The target was a TauD/TfdA family dioxygenase from Alphaproteobacteria.

Target sequence: MELSHRMRPCRYVVLGCLDPGVPPVATTLLDRHTVNFSPNERALLRSAAVLVRSGRRSFYSTFLPEGEEYLRFDVGCMEAVDDRGREAIRMLEDRLAQSSPVEHHWQTGEILVIDNWRALHGRARTGVAVGRRLLRIMIDG

Starting nanobody, numbered sequentially along the chain: QLQLVESGGGLVQAGGSMRLSCAASRNVKYFPMGWHRQAPGKQRELVAKIRKDDADYADSVKGRFTISRDNTKNTVYLQMNSLKVEDTAVYYCAAIVQIIGKKYWGQGTQVTVSS

Co-folded model of the target and the binder:
Amino acid sequence: MELSHRMRPCRYVVLGCLDPGVPPVATTLLDRHTVNFSPNERALLRSAAVLVRSGRRSFYSTFLPEGEEYLRFDVGCMEAVDDRGREAIRMLEDRLAQSSPVEHHWQTGEILVIDNWRALHGRARTGVAVGRRLLRIMIDG
Amino acid sequence: QLQLVESGGGLVQAGGSMRLSCAASRNVKYFPMGWHRQAPGKQRELVAKIRKDDADYADSVKGRFTISRDNTKNTVYLQMNSLKVEDTAVYYCAAIVQIIGKKYWGQGTQVTVSS
């Protein structure tokens, strides 16, 4: 199965804060290069297959393309299908758990530009944030 | 897959002590770990968390509760001293991968503090 360019993540994500919400929720950021994956770990990430769910469609991928331009890891849409994929997810979770992500605490009017190929990003917590409104713009590389 | 199993709960008199354990199905040395609790009719709240050996506590339990871990047993503990009736809750163990927002939860263990 040949993967399409639509399976390539956007290069930049631009977030604009209209309302940080109550209570506010920070955006977490981690530069993947600070994780310092070993050569064996990178080889596992390049070779381990995962099923990526995209709406009603799905496709197989790895976590790290051969050129290592980006790191694909999104627990909401990626599922291991064999022991190698489960090993890769376990290793990623262990290494990411060792990391110290930066928290961006929003104020109204702030704009954050994220290099999505280099940085992992998420929400600092999943609870309710009444009135929270972030505008999102995705820019292809 | 990571499984967490809490134990050590039960009935205890006010002023007493109790130690909860959370056994993990694999090595959690690098995971930020935490204890949460949920009293009847209330939302689940963070009680204590530990990252490596750096611990942090909710104000309501500071000085009374201690979180610790034994990485050789893949186990996290919550030592609870000077228990109060308001500490009555189901206590849940959690392991967190913060950057991706994933939490692993245990099934919970009931702690009941009688006056």

All structures and binding outcomes here were predicted by computer, not measured in a laboratory.

## Trial 1: Tyr30Trp

With Tyr30Trp installed in CDR1, the nanobody was predicted to bind about as well as its parent, the starting design. Either ring rested against target Gln98. New hydrogen bonds from CDR3 to target Ala124 and Thr126 brought no clear advantage, and the mutation was dropped.

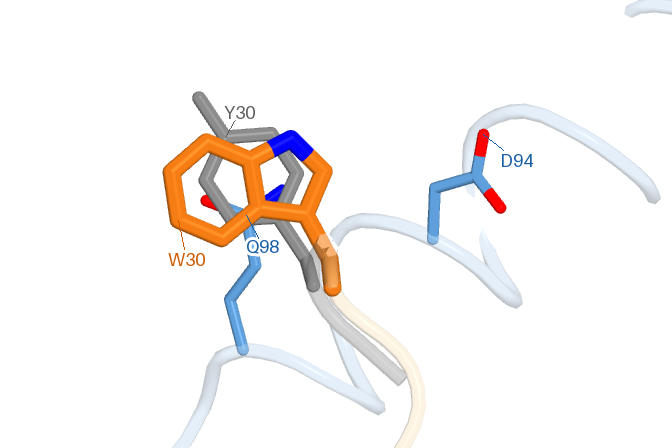
Tyr30Trp beside target Asp94 and Gln98, with the old side chain gray, the new one orange and target residues blue. Only one of the repeated predictions is pictured each time, with dashes for its possible hydrogen bonds; the discussion ignores those that don't recur across predictions.

## Trial 2: Pro32Ala

The CDR1 mutant Pro32Ala roughly preserved predicted binding. Neither residue touched the target consistently, although the salt bridge from binder Lys102 to target Glu93 disappeared. The parent stayed.

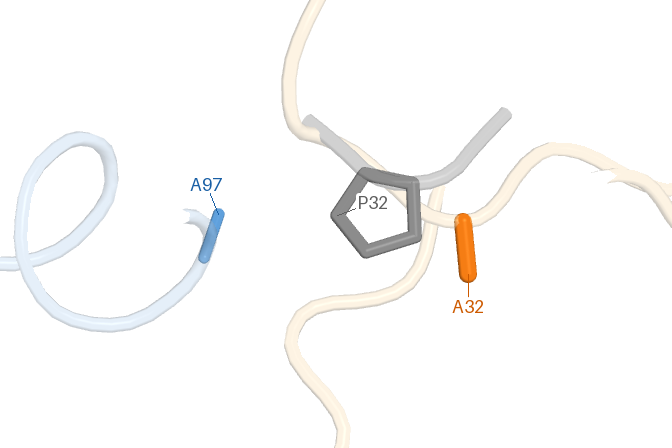
Pro32Ala near target Ala97.

## Trial 3: Phe31Ser

Given Phe31Ser in CDR1, the variant was expected to fall far short of the parent in binding. Phenylalanine had covered Glu93, Asp94 and Ala97 on a target helix, a surface that serine was probably too small to span. The variant could not be placed reliably and was discarded.

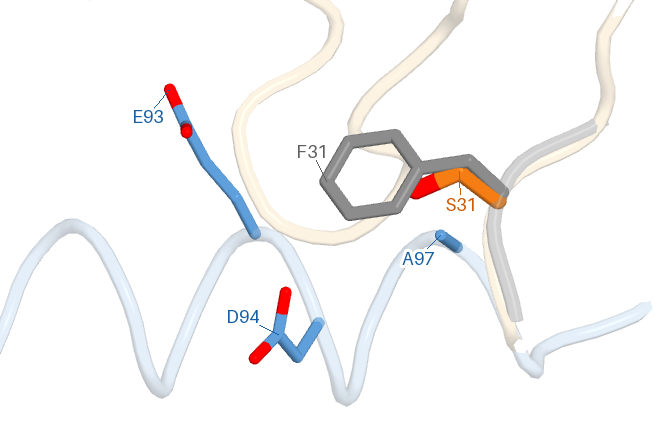
Phe31Ser overlaid on the parent's pose, with target Glu93, Asp94 and Ala97.

## Trial 4: Arg26Gly

Introducing Arg26Gly in CDR1 gave much looser predicted binding. Arginine had leaned on target Arg90 and formed salt bridges with Glu93 and Asp94. Glycine offered no replacement side chain and may have made the loop floppier. No dependable pose emerged, and arginine stayed.

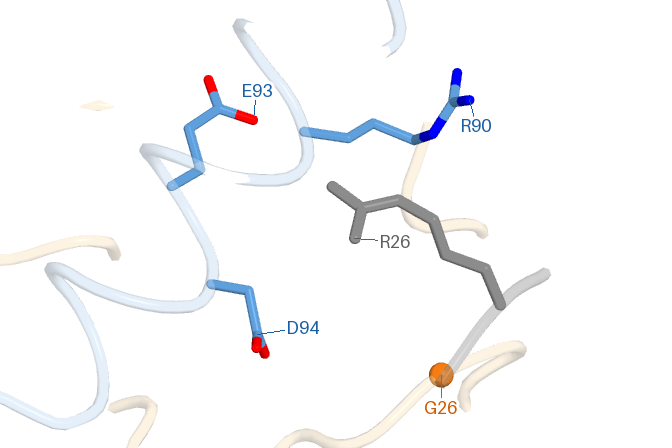
Arg26Gly with target Arg90, Glu93 and Asp94.

## Trial 5: Arg26Gln

For Arg26Gln, the binding prediction was essentially unchanged from the parent. The nanobody took a different pose, with glutamine hydrogen-bonding to the backbone of target Ser100. Arginine's salt bridges therefore seemed replaceable, but the trade gained nothing and was not kept.

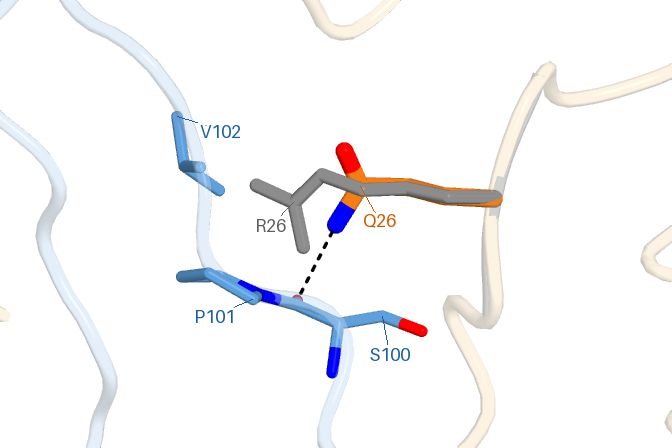
Arg26Gln near target Ser100, Pro101 and Val102, with the parent overlaid on the new pose.

## Trial 6: Tyr30Gln and Pro32Ile

What Tyr30Gln and Pro32Ile did to predicted binding was weaken it. This CDR1 pair removed the ring lying against target Gln98 and replaced a proline that had no lasting contact. The resulting pose was uncertain, and this trial alone could not assign blame. The pair was set aside.

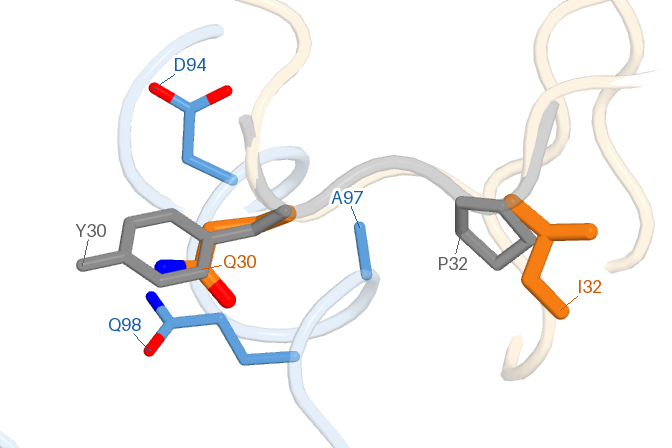
Tyr30Gln and Pro32Ile overlaid on the parent's pose, with target Asp94, Ala97 and Gln98.

## Trial 7: Phe31Lys

With Phe31Lys in place, the nanobody was predicted to be a far inferior binder. A positive charge might seem suited to target Glu93 and Asp94, yet no convincing pose formed. As with serine, losing the broad, nonpolar ring was the likely problem, and phenylalanine remained.

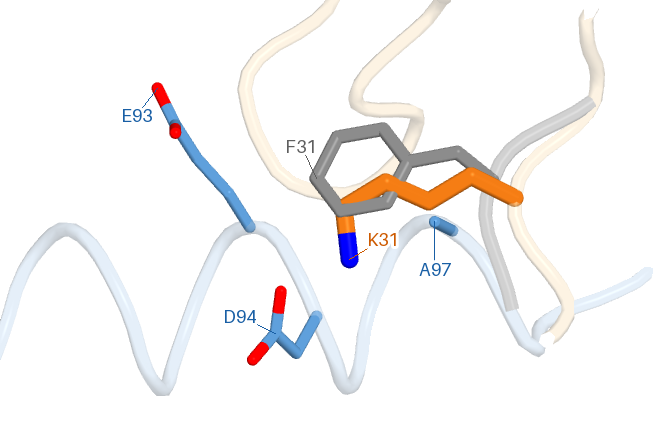
Phe31Lys overlaid on the parent's pose, with target Glu93, Asp94 and Ala97.

## Trial 8: Tyr30Phe

The Tyr30Phe mutant kept modelled binding about level. Its ring still met target Gln98, suggesting that an aromatic surface mattered more here than tyrosine's hydroxyl. The parent was retained.

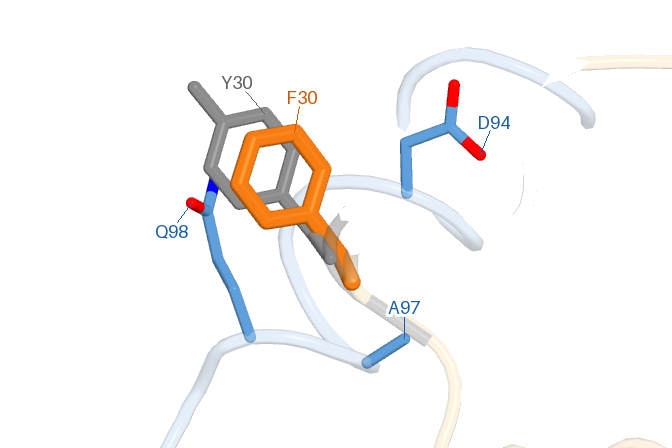
Tyr30Phe beside target Asp94, Ala97 and Gln98.

## Trial 9: Val97Ile

Given Val97Ile in CDR3, the variant was expected to surpass the parent in binding. Valine had touched target Glu93, while isoleucine also reached Leu96 and Ala97. Its extra carbon probably filled nonpolar space along the helix while preserving valine's branching near the backbone. This variant became the parent.

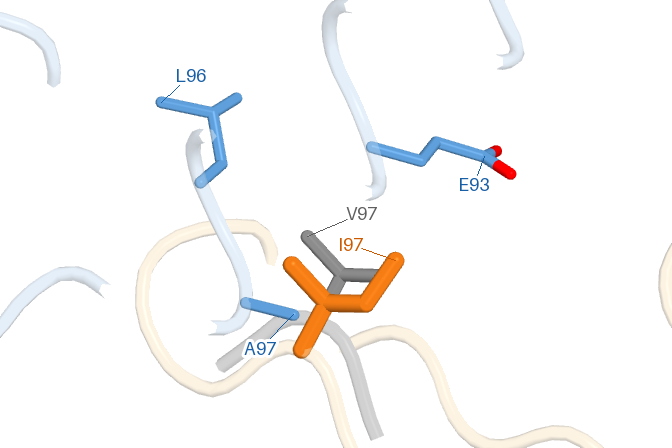
Val97Ile with target Glu93, Leu96 and Ala97.

## Trial 10: Ile99Thr and Lys102Gln

Introducing Ile99Thr and Lys102Gln in CDR3 gave tighter predicted binding. Isoleucine had nestled among target residues including Thr28, Leu30, Leu96, Pro101 and Leu120. The smaller threonine kept Leu30 and Pro101, and its backbone hydrogen-bonded to the backbone of target His121 and Gly122, on a strand.

Binder Gln102 traded lysine's salt bridge with target Glu93 for contact with Val75. Elsewhere, binder His36 and Ile96 reached target Thr126. Better seating along the strand may have helped, but neither mutation could be credited alone. Both were carried forward.

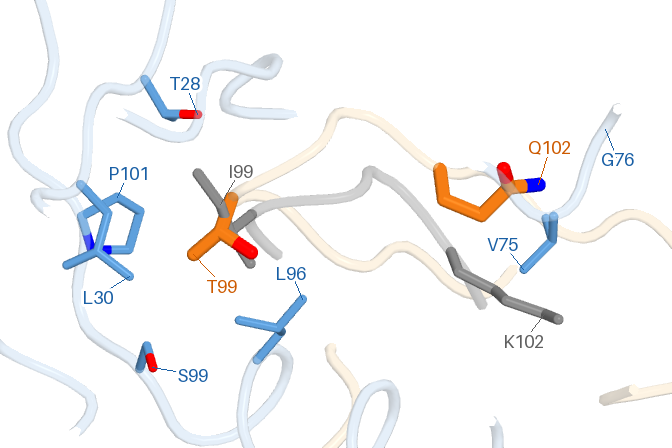
Ile99Thr and Lys102Gln with target Thr28, Leu30, Val75, Leu96 and Pro101.

## Trial 11: Ile100Tyr

For Ile100Tyr in CDR3, the prediction was much weaker binding than the parent's. Tyrosine retained isoleucine's contacts with target Phe73, Leu96 and Leu120 and added a hydrogen bond to the Phe73 backbone. However, binder His36 and Ile96 lost touch with the target loop around Thr126. The bulkier ring may have shifted CDR3, and it was rejected.

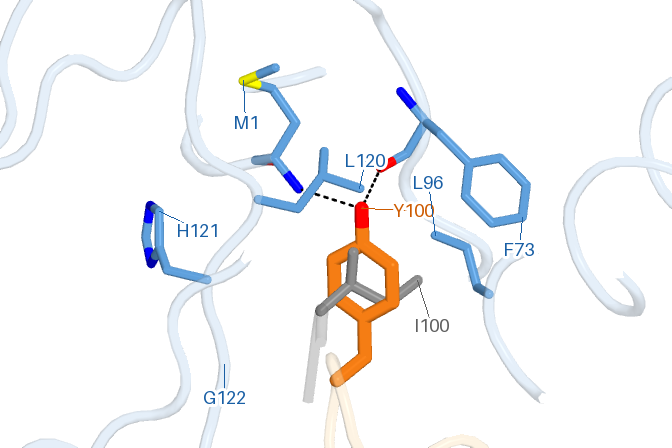
Ile100Tyr among target Phe73, Leu96 and Leu120.

## Trial 12: Thr99Asn

The effect of Thr99Asn on computed binding was to weaken it sharply. Threonine had combined contact with target Leu30 and Pro101 with backbone bonds to the strand, whereas asparagine yielded no trustworthy pose. More polar and lacking a beta branch, it perhaps suited both the surface and the backbone shape poorly. Threonine stayed.

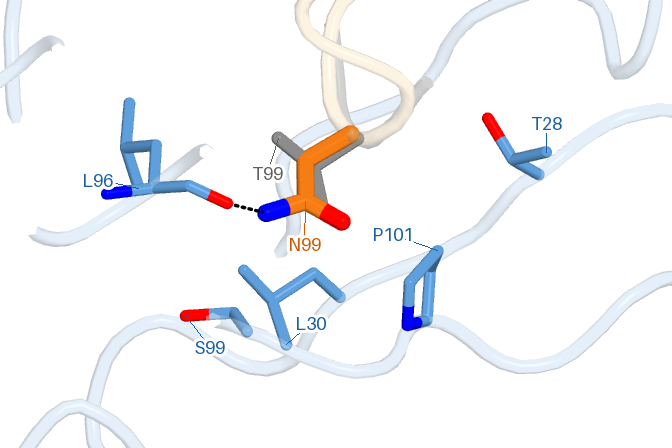
Thr99Asn with target Thr28, Leu30, Leu96 and Pro101.

## Trial 13: Gln102Met and Tyr104His

With Gln102Met and Tyr104His installed in CDR3, the nanobody was predicted to be a much poorer binder. Glutamine had rested on target Val75, and tyrosine had hydrogen-bonded to target Glu93. The shorter histidine might have missed that bond, but the pose was unresolved and the mutations were not tested separately. Neither was kept.

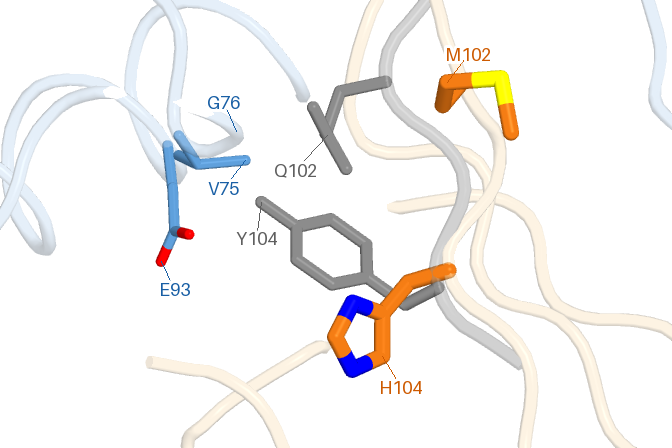
Gln102Met and Tyr104His overlaid on the parent's pose, with target Val75, Gly76 and Glu93.

## Trial 14: Ile100Ser

The Ile100Ser mutant showed greatly diminished predicted binding and could not be positioned with confidence. Small, polar serine presumably failed to cover target Phe73, Leu96 and Leu120. Alongside the tyrosine result, this suggested a preference for a medium-sized hydrophobic residue. Isoleucine remained.

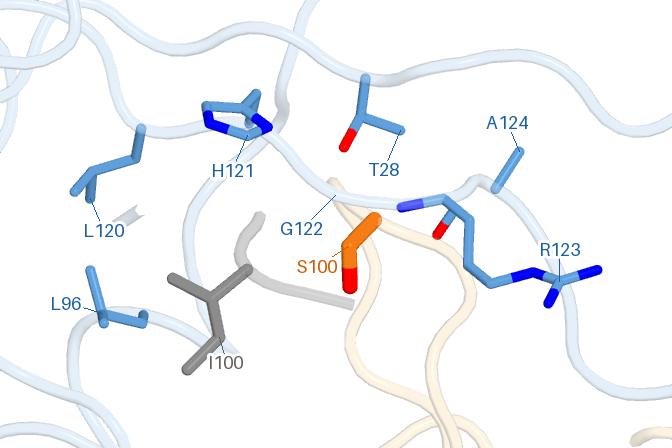
Ile100Ser overlaid on the parent's pose, with target Leu96, Leu120, His121 and Gly122.

## Trial 15: Lys103Glu

Given Lys103Glu in CDR3, the variant was expected to bind better than the parent. Lysine had sat near positively charged target Arg123, and glutamate probably relieved that repulsion while still touching Thr126. Binder Gln43 also reached target Val128, and binder Thr99 engaged target Leu96, although binder His36 lost its hydrogen bond. This variant became the parent.

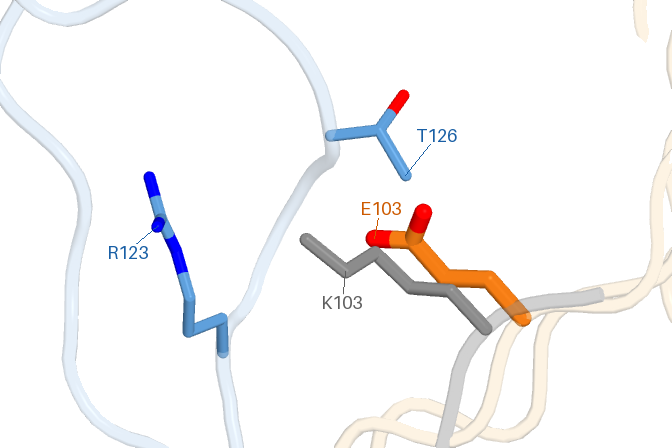
Lys103Glu beside target Arg123 and Thr126.

## Trial 16: Thr99Tyr

Introducing Thr99Tyr gave far looser modelled binding. Tyrosine still touched target Leu30 and Leu96 and hydrogen-bonded to the backbone of target Ser99, but threonine's bonds to the target backbone at Leu96 and His121 were gone. The ring was probably too large to let CDR3 lie against the strand, and it was dropped.

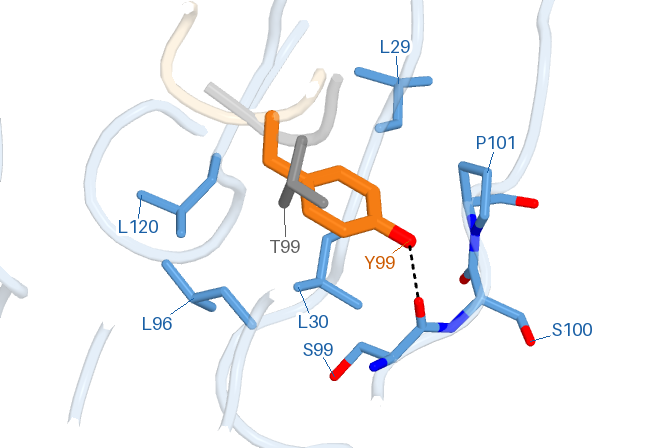
Thr99Tyr with target Leu30, Leu96, Ser99, Pro101 and Leu120.

## Trial 17: Pro32Ile

For Pro32Ile alone, the binding prediction improved on the parent, and the mutation was kept. Proline had only grazed target Ala97 and isoleucine made no persistent contact, so direct packing did not explain the gain. Altered CDR1 geometry may have enabled the hydrogen bonds gained from binder His36 to target Thr126 and binder Thr99 to target Ser99. This cast suspicion on Tyr30Gln in trial 6, though the parent had changed since.

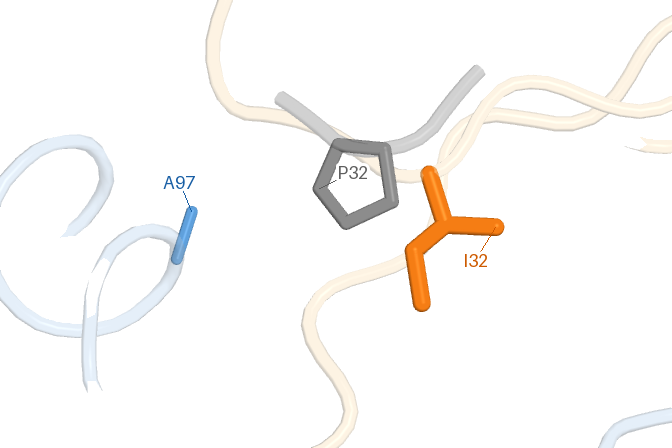
Pro32Ile near target Ala97.

## Trial 18: Phe31His

What Phe31His did to predicted binding was weaken it greatly. Phenylalanine had pressed against target Glu93, whereas the smaller, more polar histidine merely brushed Ala97. Binder Arg26 and Tyr30 also lost some contact with that helix. Gains around target Arg123 and Thr126 apparently could not compensate, and the parent stayed.

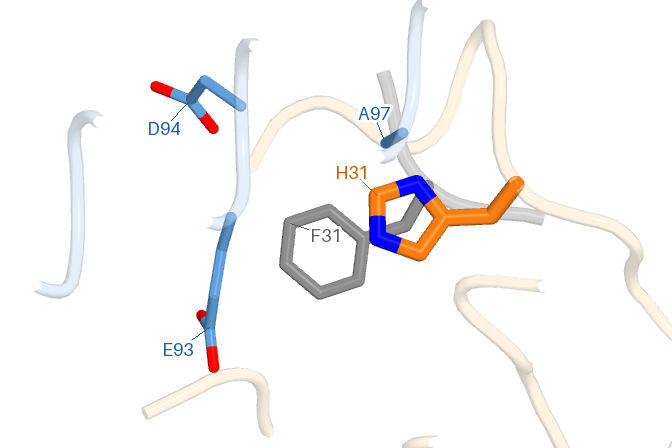
Phe31His with target Glu93, Asp94 and Ala97.

## What this target wants

The best design carried Pro32Ile, Val97Ile, Ile99Thr, Lys102Gln and Lys103Glu. It had a confidently modelled interface and was predicted to bind far better than the starting nanobody.

Final sequence: QLQLVESGGGLVQAGGSMRLSCAASRNVKYFIMGWHRQAPGKQRELVAKIRKDDADYADSVKGRFTISRDNTKNTVYLQMNSLKVEDTAVYYCAAIIQTIGQEYWGQGTQVTVSS

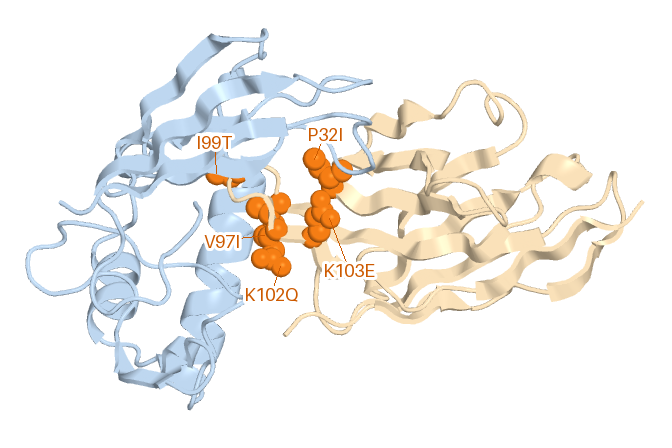
The final complex, with the target pale blue, the binder pale orange and mutated side chains as orange spheres.

Against the target helix around Glu93, the predictions favored a binder with an aromatic residue at 30, phenylalanine at 31 and isoleucine at 97. Binder Arg26 and Tyr104 supplied polar partners for the acidic surface, although glutamine at 26 did about as well in another pose.

Along the target strand and its hydrophobic neighbors, they favored a compact, beta-branched residue at binder position 99, best as threonine paired with Gln102, and isoleucine at 100. Glutamate was preferred to lysine at 103, near target Arg123, and isoleucine at 32 seemed to help indirectly. They argued against polar replacements for binder Phe31, glycine at 26, asparagine at 99, serine at 100, and a bulky tyrosine at either 99 or 100.